Side-chain changes in a minibinder against a Flavobacteriaceae AB hydrolase-1 domain-containing protein

A tryptophan on a helix, flanked by aliphatic side chains, marked the site on the target, an AB hydrolase-1 domain-containing protein from Flavobacteriaceae. Beside this nonpolar patch lay a polar region bearing arginines and lysines. All structures and outcomes described here were computational predictions, and none was measured.

Target sequence, possibly one domain of the protein: MTSQEWKEKGNFITINNRTVFVVDEGNHEETLVILHGYPTSSYDYYKVLPELVKHYRVIIHDHIGFGFSDKPLNYSYSLIEQADVTIQLWRHLQLKKVTLLAHDYGTSVATEIIARHNKELIDIEIGQLILCNGSMHIELAKLRTIQKLLKNKITGKWVGKLANQFIFNRNIRKIYFDKSKVTQQELDEMWFQINNNNGRSVIHLLSNYINERYFFWHRWIGALKETTIPTSIIWATHDPIAVKAIAMQLSKEIPNNKLYWLENSGHFPMLENPKNWSSSVLQSQNKIN

Starting minibinder, 90 residues: SKEFMLNLVLFFIQLINTNDRQKFYDKWAKIFKEKPPKDPEILKRLKEFMKKMKKLVDDNADNTDDDDEEFNDQFAEIFLDYFKFVVERS

Predicted starting complex, target first:
């Protein structure tokens, strides 16, 4: 599927004078909202969307700074503001109750939303939570060297400017379990979307969320320890960044959880093993046997 | 200069993404000798930086794993120390 074909599936919605790209598919009463990861977009779900819409209305937006959404220089890129935009988008869509699925960067946005939900500060009910391969325990994550440079205030802008597709392709392939499962076309489309709207000018700002995880650790880990939302932890076992230890720690901390392993998958299990990922998600939600 | 800073970042990015670190070190050592920075303090510390980088490459000469994040982190530490100095002085 090309970037243009994906763009045609979605719509643009204005939130706080920013244009947000949103895919909203399916006619079911139950709504699944998905928060995508770094440095990609809603495109991560193009293989799994057909199976998910059999059971849900599926809503996936591109975070500000990602994919087809606006990529302004004058935006905070704080997880706090990303959560604000997400909640206001859901309110704009008049959502009352959702199942929240989050991956990677999206899990960091999700933990701020959960912190607010625990204190009854949002008027949307989150009935189920699904957490996939995110560095919520940032102290346990195995950050790549390129990520460390991108988040660094001195080097990040330079590294973001000088990164090319060859380097991008190598780094994406290295975080798959089976490198043959990522196609050159998929890499081309991801790179196109990263460059859309001058996106490389902000890619270093997107990495600042890693610093925020250290600064607000007690808020966001605290929110996970306090939540009563039934939670499914669905974790690819061969993720070299969001390692198994993070999932095991979360399973000890989240009061109402079940842990599901995705074998032979790396950092992008929805792309690498779409059938296994979809089946695990739907099973965890009692949508299939 | 901006060109020198771009070349430093390119040097770093290429070395962490190669399985032949000696080849790329030699290439960049030549480039920096042919186009040295004009600021005497930047140049003096460039020589120290390149010596540290050469030692790291030499100590890992048998390591052809371009996904060795421990090596890459050691390289990044040396690079950040020098690059911060260059940025602050520019």
């Amino acid at each position: 599927m090309t970037s243009q074909e994906w763009k045609e599936k979605g719509n643009f919605i204005t939130i706080n004078n920013r244009t947000v790209f949103v895919v909203d598919e399916g006619n079911h009463e139950e709504t699944l909202v998905i928060l995508h990861g770094y440095p990609t977009s809603s495109y991560d779900y193009y293989k799994v969307l057909p199976e998910l819409v059999k059971h849900y209305r599926v809503i996936i937006h591109d975070h500000i700074g990602f994919g087809f959404s606006d990529k302004p220089l004058n935006y905070s890129y704080s997880l706090i503001e990303q959560a604000d935009v997400t909640i206001q988008l859901w309110r704009h869509l008049q959502l009352k109750k959702v199942t929240l699925l989050a991956h990677d960067y999206g899990t960091s946005v999700a933990t701020e939303i959960i912190a607010r939900h625990n204190k009854e500060l949002i008027d949307i009910e989150i009935g189920q939570l699904i957490l996939c391969n995110g560095s919520m325990h940032i102290e346990l994550a195995k950050l790549r060297t390129i990520q460390k440079l991108l988040k660094n205030k001195i080097t990040g802008k330079w590294v973001g400017k000088l990164a090319n597709q060859f380097i991008f392709n190598r780094n994406i392939r290295k975080i798959y379990f089976d490198k043959s499962k990522v196609t050159q076309q998929e890499l081309d489309e991801m790179w196109f979307q990263i460059n859309n709207n001058n996106g490389r000018s902000v890619i270093h700002l997107l990495s600042n969320y890693i610093n925020e995880r250290y600064f607000f650790w007690h808020r966001w880990i605290g929110a996970l320890k306090e939540t009563t939302i039934p939670t499914s932890i669905i974790w690819a076992t061969h993720d070299p960044i969001a390692v198994k230890a993070i999932a095991m720690q979360l399973s000890k901390e989240i009061p109402n959880n079940k842990l599901y392993w995705l074998e032979n998958s790396g950092h992008f299990p929805m792309l690498e093993n779409p059938k296994n990922w979809s089946s695990s998600v739907l099973q965890s939600q009692n949508k299939i046997n | 200069s901006k060109e020198f800073m771009l070349n430093l970042v390119l040097f770093f990015i290429q070395l962490i993404n190669t399985n032949d670190r000696q080849k790329f070190y030699d290439k960049w050592a030549k480039i920096f000798k042919e186009k040295p920075p004009k600021d005497p303090e930047i140049l003096k510390r460039l020589k120290e930086f390149m010596k540290k980088m050469k030692k790291l490459v030499d100590d890992n000469a048998d390591n052809t794993d371009d996904d060795d994040e421990e090596f890459n982190d050691q390289f990044a530490e040396i690079f950040l120390d020098y690059f911060k100095f260059v940025v602050e002085r520019s």

In the starting design, binder helix 1 lay against target L149, W158, V159, L162 and I167. Helix 4 ran from target R144, T145 and K148 to I154, T155 and W158, while binder loop residues N17, D66 and D67 met the basic region. Each trial modified the current lead, the best design up to that point, and was compared with it.

In trial 1, L80->I ranked higher than the starting design and became the current lead. Leucine at this helix 4 position had touched target L149 and T155, whereas isoleucine touched only L149. Its branched shape may have fitted better there, although the contacts alone did not explain the gain.

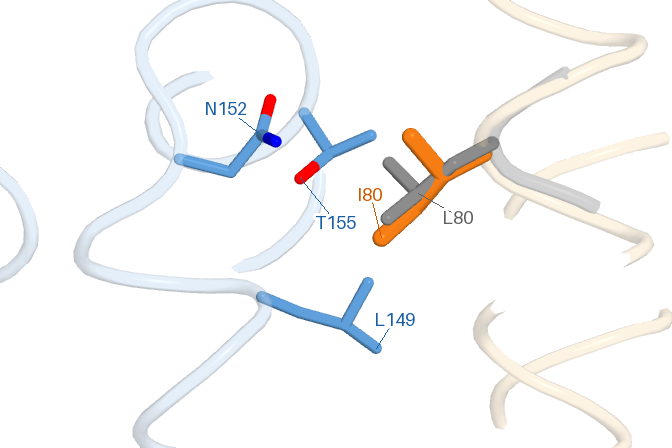
L80->I, with the old side chain in gray, the new one in orange, and target L149, N152 and T155 in blue. Here and below, any dashes link polar atoms that lie close in one sampled model; a bond that most other predictions lack is treated as absent in the text.

Trial 2, V9->M, ranked about level with the current lead and was not kept. From helix 1, methionine retained valine's contacts with target W158, V159 and L162 and also reached T155. Binder I13 exchanged V159 for L162, while binder L6 lost W158 and binder N17 lost I167. The longer side chain seemed to gain reach at its neighbors' expense.

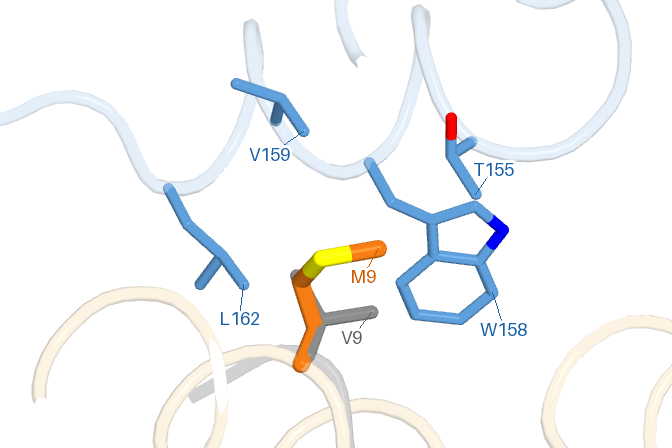
V9->M beside target T155, W158, V159 and L162.

With N17->D in trial 3, the design ranked lower. The loop asparagine had rested against target I167. Aspartate kept the backbone hydrogen bond to target R170 and added a backbone hydrogen bond and a salt bridge to K174, but it left I167, and binder I13 lost target V159. The new charge pair apparently did not repay the lost packing.

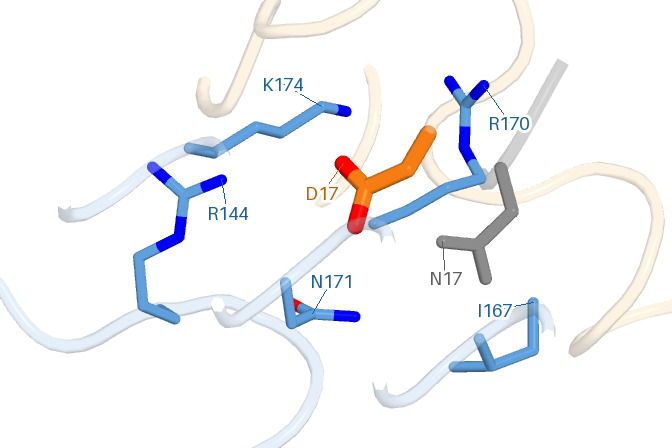
N17->D among target R144, I167, R170, N171 and K174.

Trial 4 combined I80->Y/K84->M and ranked far lower. These helix 4 positions had contacted target L149 and I154, respectively. The variant could not be placed reliably on the target, so its contacts were unknown. Tyrosine may have been too bulky beside L149, but its effect could not be separated from that of methionine.

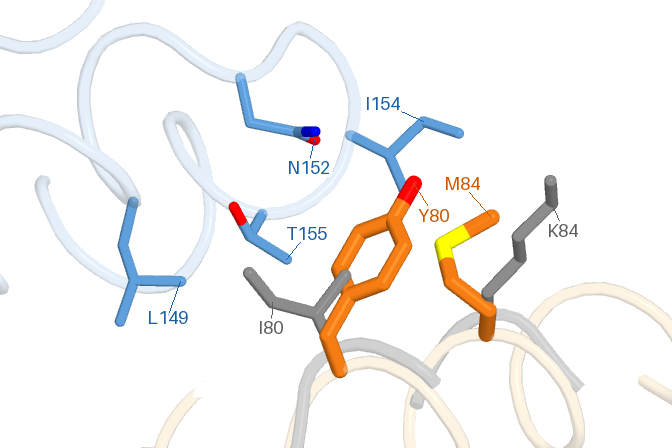
I80->Y/K84->M with target L149, N152, I154 and T155.

The pair D67->W/D73->N ranked lower in trial 5. In the loop, tryptophan spread over target R144, K174, I175 and P240 but gave up the salt bridge to R144. On helix 4, asparagine hydrogen-bonded to target T145 and K148 but lacked aspartate's salt bridge to K148. Binder I16 gained contact with target T145, and binder D66 paired with target K174. Removing acids that faced basic residues probably outweighed these additions, though neither change was tested alone.

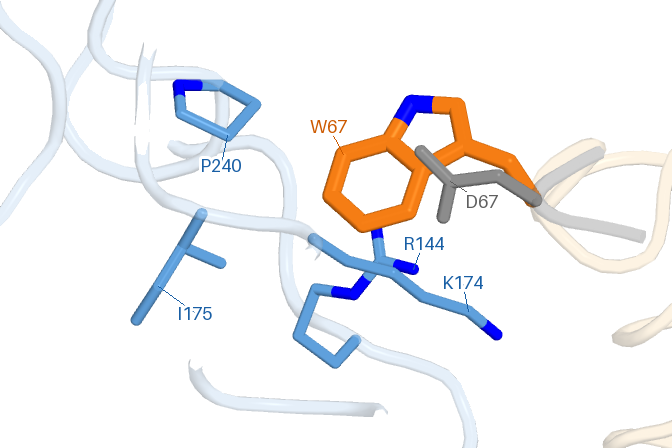
D67->W with target R144, K174, I175 and P240.

In trial 6, D67->E/F83->W ranked far lower. Binder D67 had paired with target R144, and F83 on helix 4 had nestled against target I154, T155 and W158. No dependable arrangement emerged for the variant. The longer acid, the larger ring or both may have disturbed a close fit.

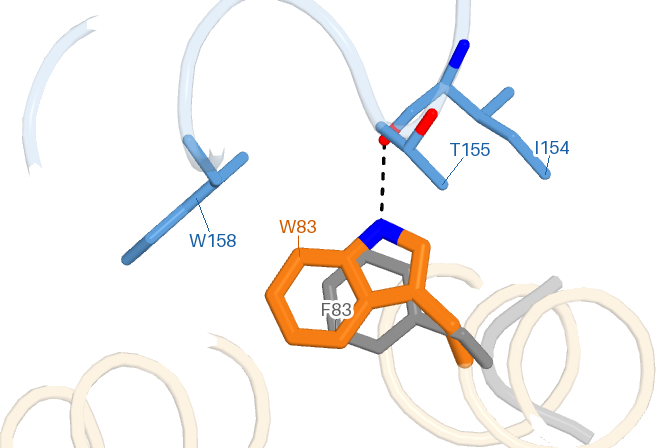
F83->W beside target I154, T155 and W158.

N19->Y, in trial 7, left the rank essentially unchanged and was not carried forward. The loop asparagine had hydrogen-bonded to target R170, whereas tyrosine found no lasting partner, and binder N17 slipped off target I167. The hydrogen bond thus appeared dispensable, and losing I167 was probably not the whole explanation for trial 3.

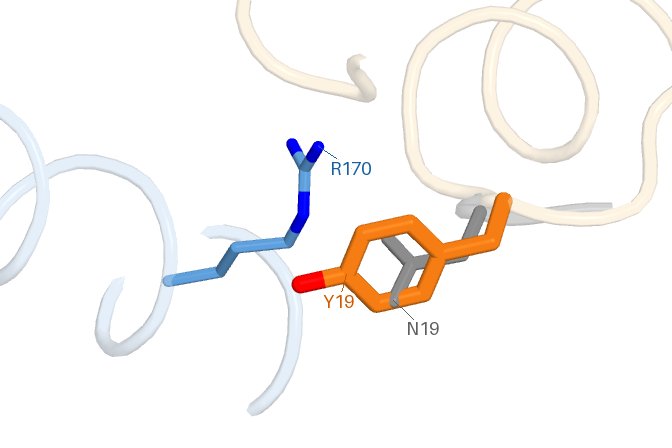
N19->Y near target R170.

Trial 8, D67->E/I80->T, ranked lower. Glutamate stayed against target K174 but formed its salt bridge with K179 instead of R144. Threonine only grazed target L149, N152 and T155, where isoleucine had packed against L149. Either the redirected charge or the smaller, more polar side chain at position 80 could have accounted for the decline.

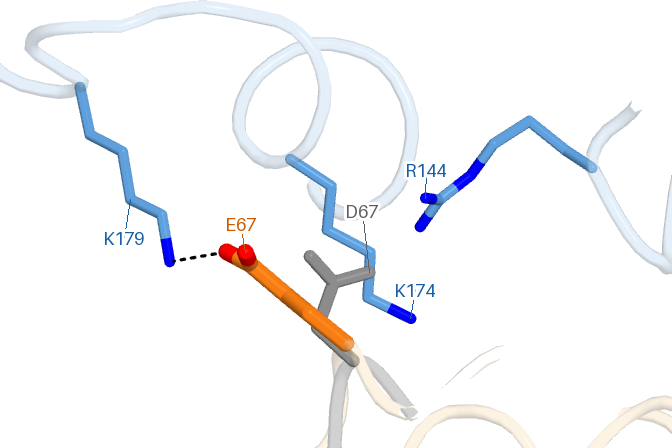
D67->E with target R144, K174 and K179.

The design carrying V9->K/F79->Y ranked far lower in trial 9. Binder V9 had sat among target W158, V159 and L162, and F79 on helix 4 had lain against target L149 and T155. The variant's placement was too uncertain to assign contacts. Burying a charge in the nonpolar patch was a plausible cost, but the added tyrosine hydroxyl could also have contributed.

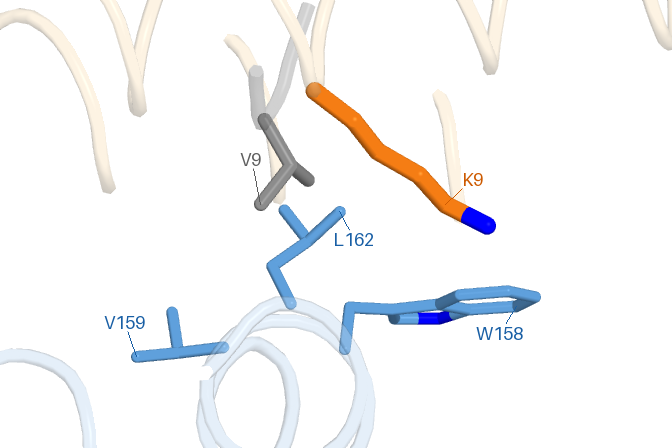
V9->K with target W158, V159 and L162.

In trial 10, N72->S ranked lower. Asparagine on helix 4 had packed against target T145, and serine instead hydrogen-bonded to T145 and K148. Binder F12 and I80 gained contacts with target T145 and N152, respectively, and binder D66 traded its backbone hydrogen bond to target K174 for a salt bridge. Binder D67 and E69, however, no longer packed against target K174 and R144, suggesting that the acidic segment sat less snugly.

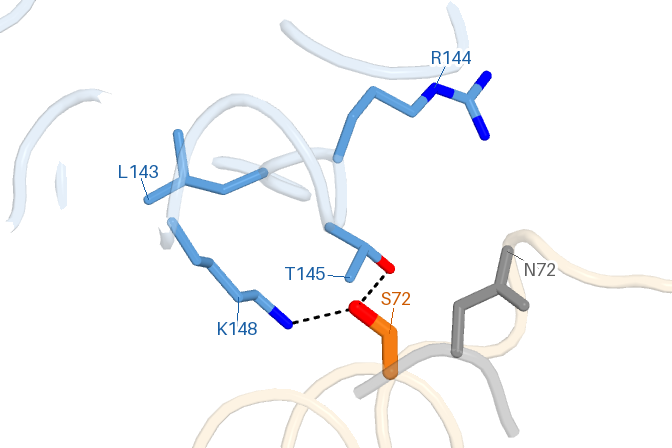
N72->S beside target L143, R144, T145 and K148.

Trial 11 introduced D67->K/K84->V, which ranked far lower. Binder D67 had engaged target R144 and K174, and binder K84 had leaned on target I154, but the variant gave no trustworthy complex. Repulsion between the new lysine and the basic region was a reasonable inference, although shortening the side chain at position 84 may also have mattered.

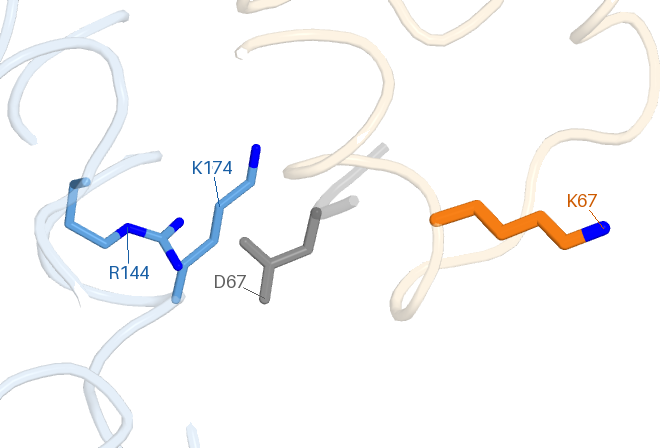
D67->K, with the variant laid onto the earlier design's pose, near target R144 and K174.

N19->E ranked neither appreciably higher nor lower in trial 12, so the current lead still carried only L80->I. Like tyrosine before it, glutamate lost the hydrogen bond to target R170 and made no persistent contact. A complementary charge in this loop was evidently not enough to produce a salt bridge.

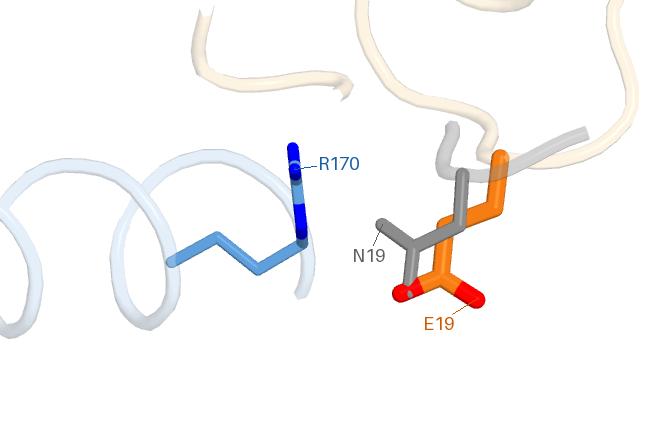
N19->E near target R170.

In trial 13, F24->V ranked higher and was carried into the current lead. Neither side chain at this helix 2 position made sustained contact with the target, so the interface did not explain the result. An effect on the binder's own packing was possible.

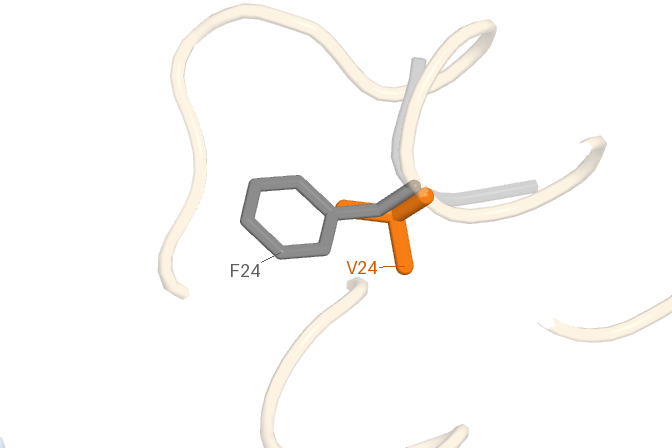
F24->V, with no target residue close enough to be drawn.

The combination D66->T/D73->Y ranked far lower in trial 14. Threonine kept the loop's backbone hydrogen bond to target K174 but lost the salt bridges to R170 and K174. Tyrosine lay against target T145 and K148 and hydrogen-bonded to the L143 backbone, giving up aspartate's hydrogen bond to T145 and salt bridge to K148. Target T145 also gained contact with binder F12 but lost a backbone hydrogen bond from binder E69. As in trial 5, lost charge pairing was a likely cause, with neither change isolated.

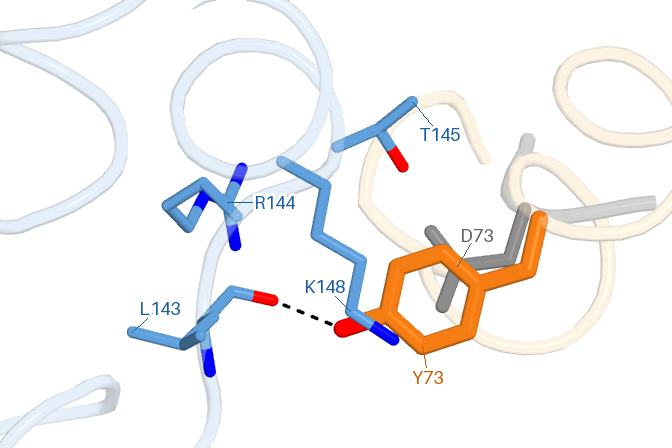
D73->Y with target L143, R144, T145 and K148.

Trial 15, V9->T/F12->I, ranked far higher, and both helix 1 changes were kept. Threonine, close to valine in shape, still touched target W158, V159 and L162, and isoleucine replaced phenylalanine against target L149. Binder A76 newly reached L149. The smaller residue at position 12 may have let helix 4 settle closer, but the contacts changed little for so large a gain, and neither change could be credited alone.

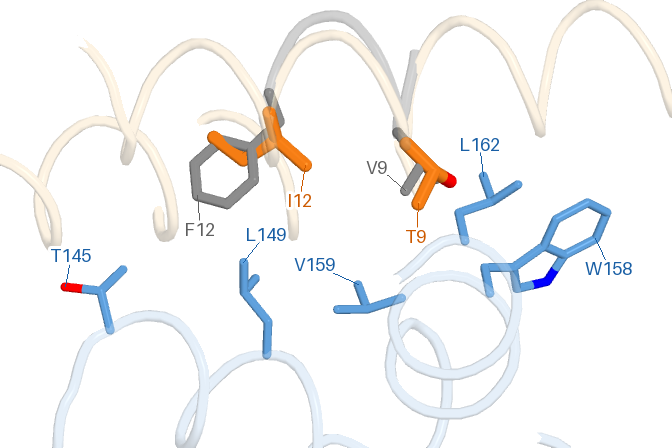
V9->T/F12->I with target T145, L149, W158, V159 and L162.

The best design overall carried V9->T/F12->I/F24->V/L80->I. It ranked far higher than the starting design, and its interface was predicted with confidence.

Final sequence: SKEFMLNLTLFIIQLINTNDRQKVYDKWAKIFKEKPPKDPEILKRLKEFMKKMKKLVDDNADNTDDDDEEFNDQFAEIFIDYFKFVVERS

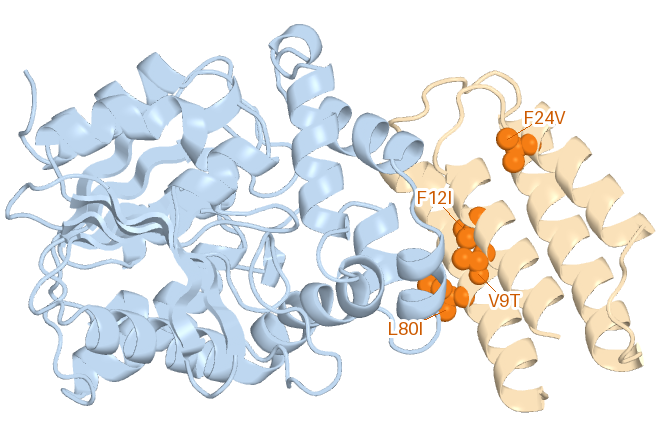
The whole final complex, with the target in pale blue, the binder in pale orange, and the side chains that differ from the start as orange spheres.

Taken together, the predictions favored a largely nonpolar binder face with an acidic edge. Binder M5, L6, T9, L10 and I13 covered the patch around target W158 and L162. Binder I12, A76, F79 and I80 surrounded target L149, while F83, K84 and V87 met target I154. Compact, beta-branched side chains did best at positions 9, 12 and 80: isoleucine at 80, and threonine at 9 together with isoleucine at 12. Away from the interface, valine was preferred to phenylalanine at 24.

At the polar edge, the predictions favored keeping binder D66, D67, E69 and D73 opposite target R144, K148, R170 and K174, with asparagines at 17 and 72. Position 19 tolerated both replacements tried. The changes to avoid, with the caveat that each was seen only in a pair, were replacing the aspartates at 66, 67 or 73, putting a charge at 9, placing tyrosine or threonine at 80, enlarging the rings at 79 or 83, and substituting K84. Added contacts alone did not reliably raise the rank, particularly when they came at the cost of existing salt bridges or packing.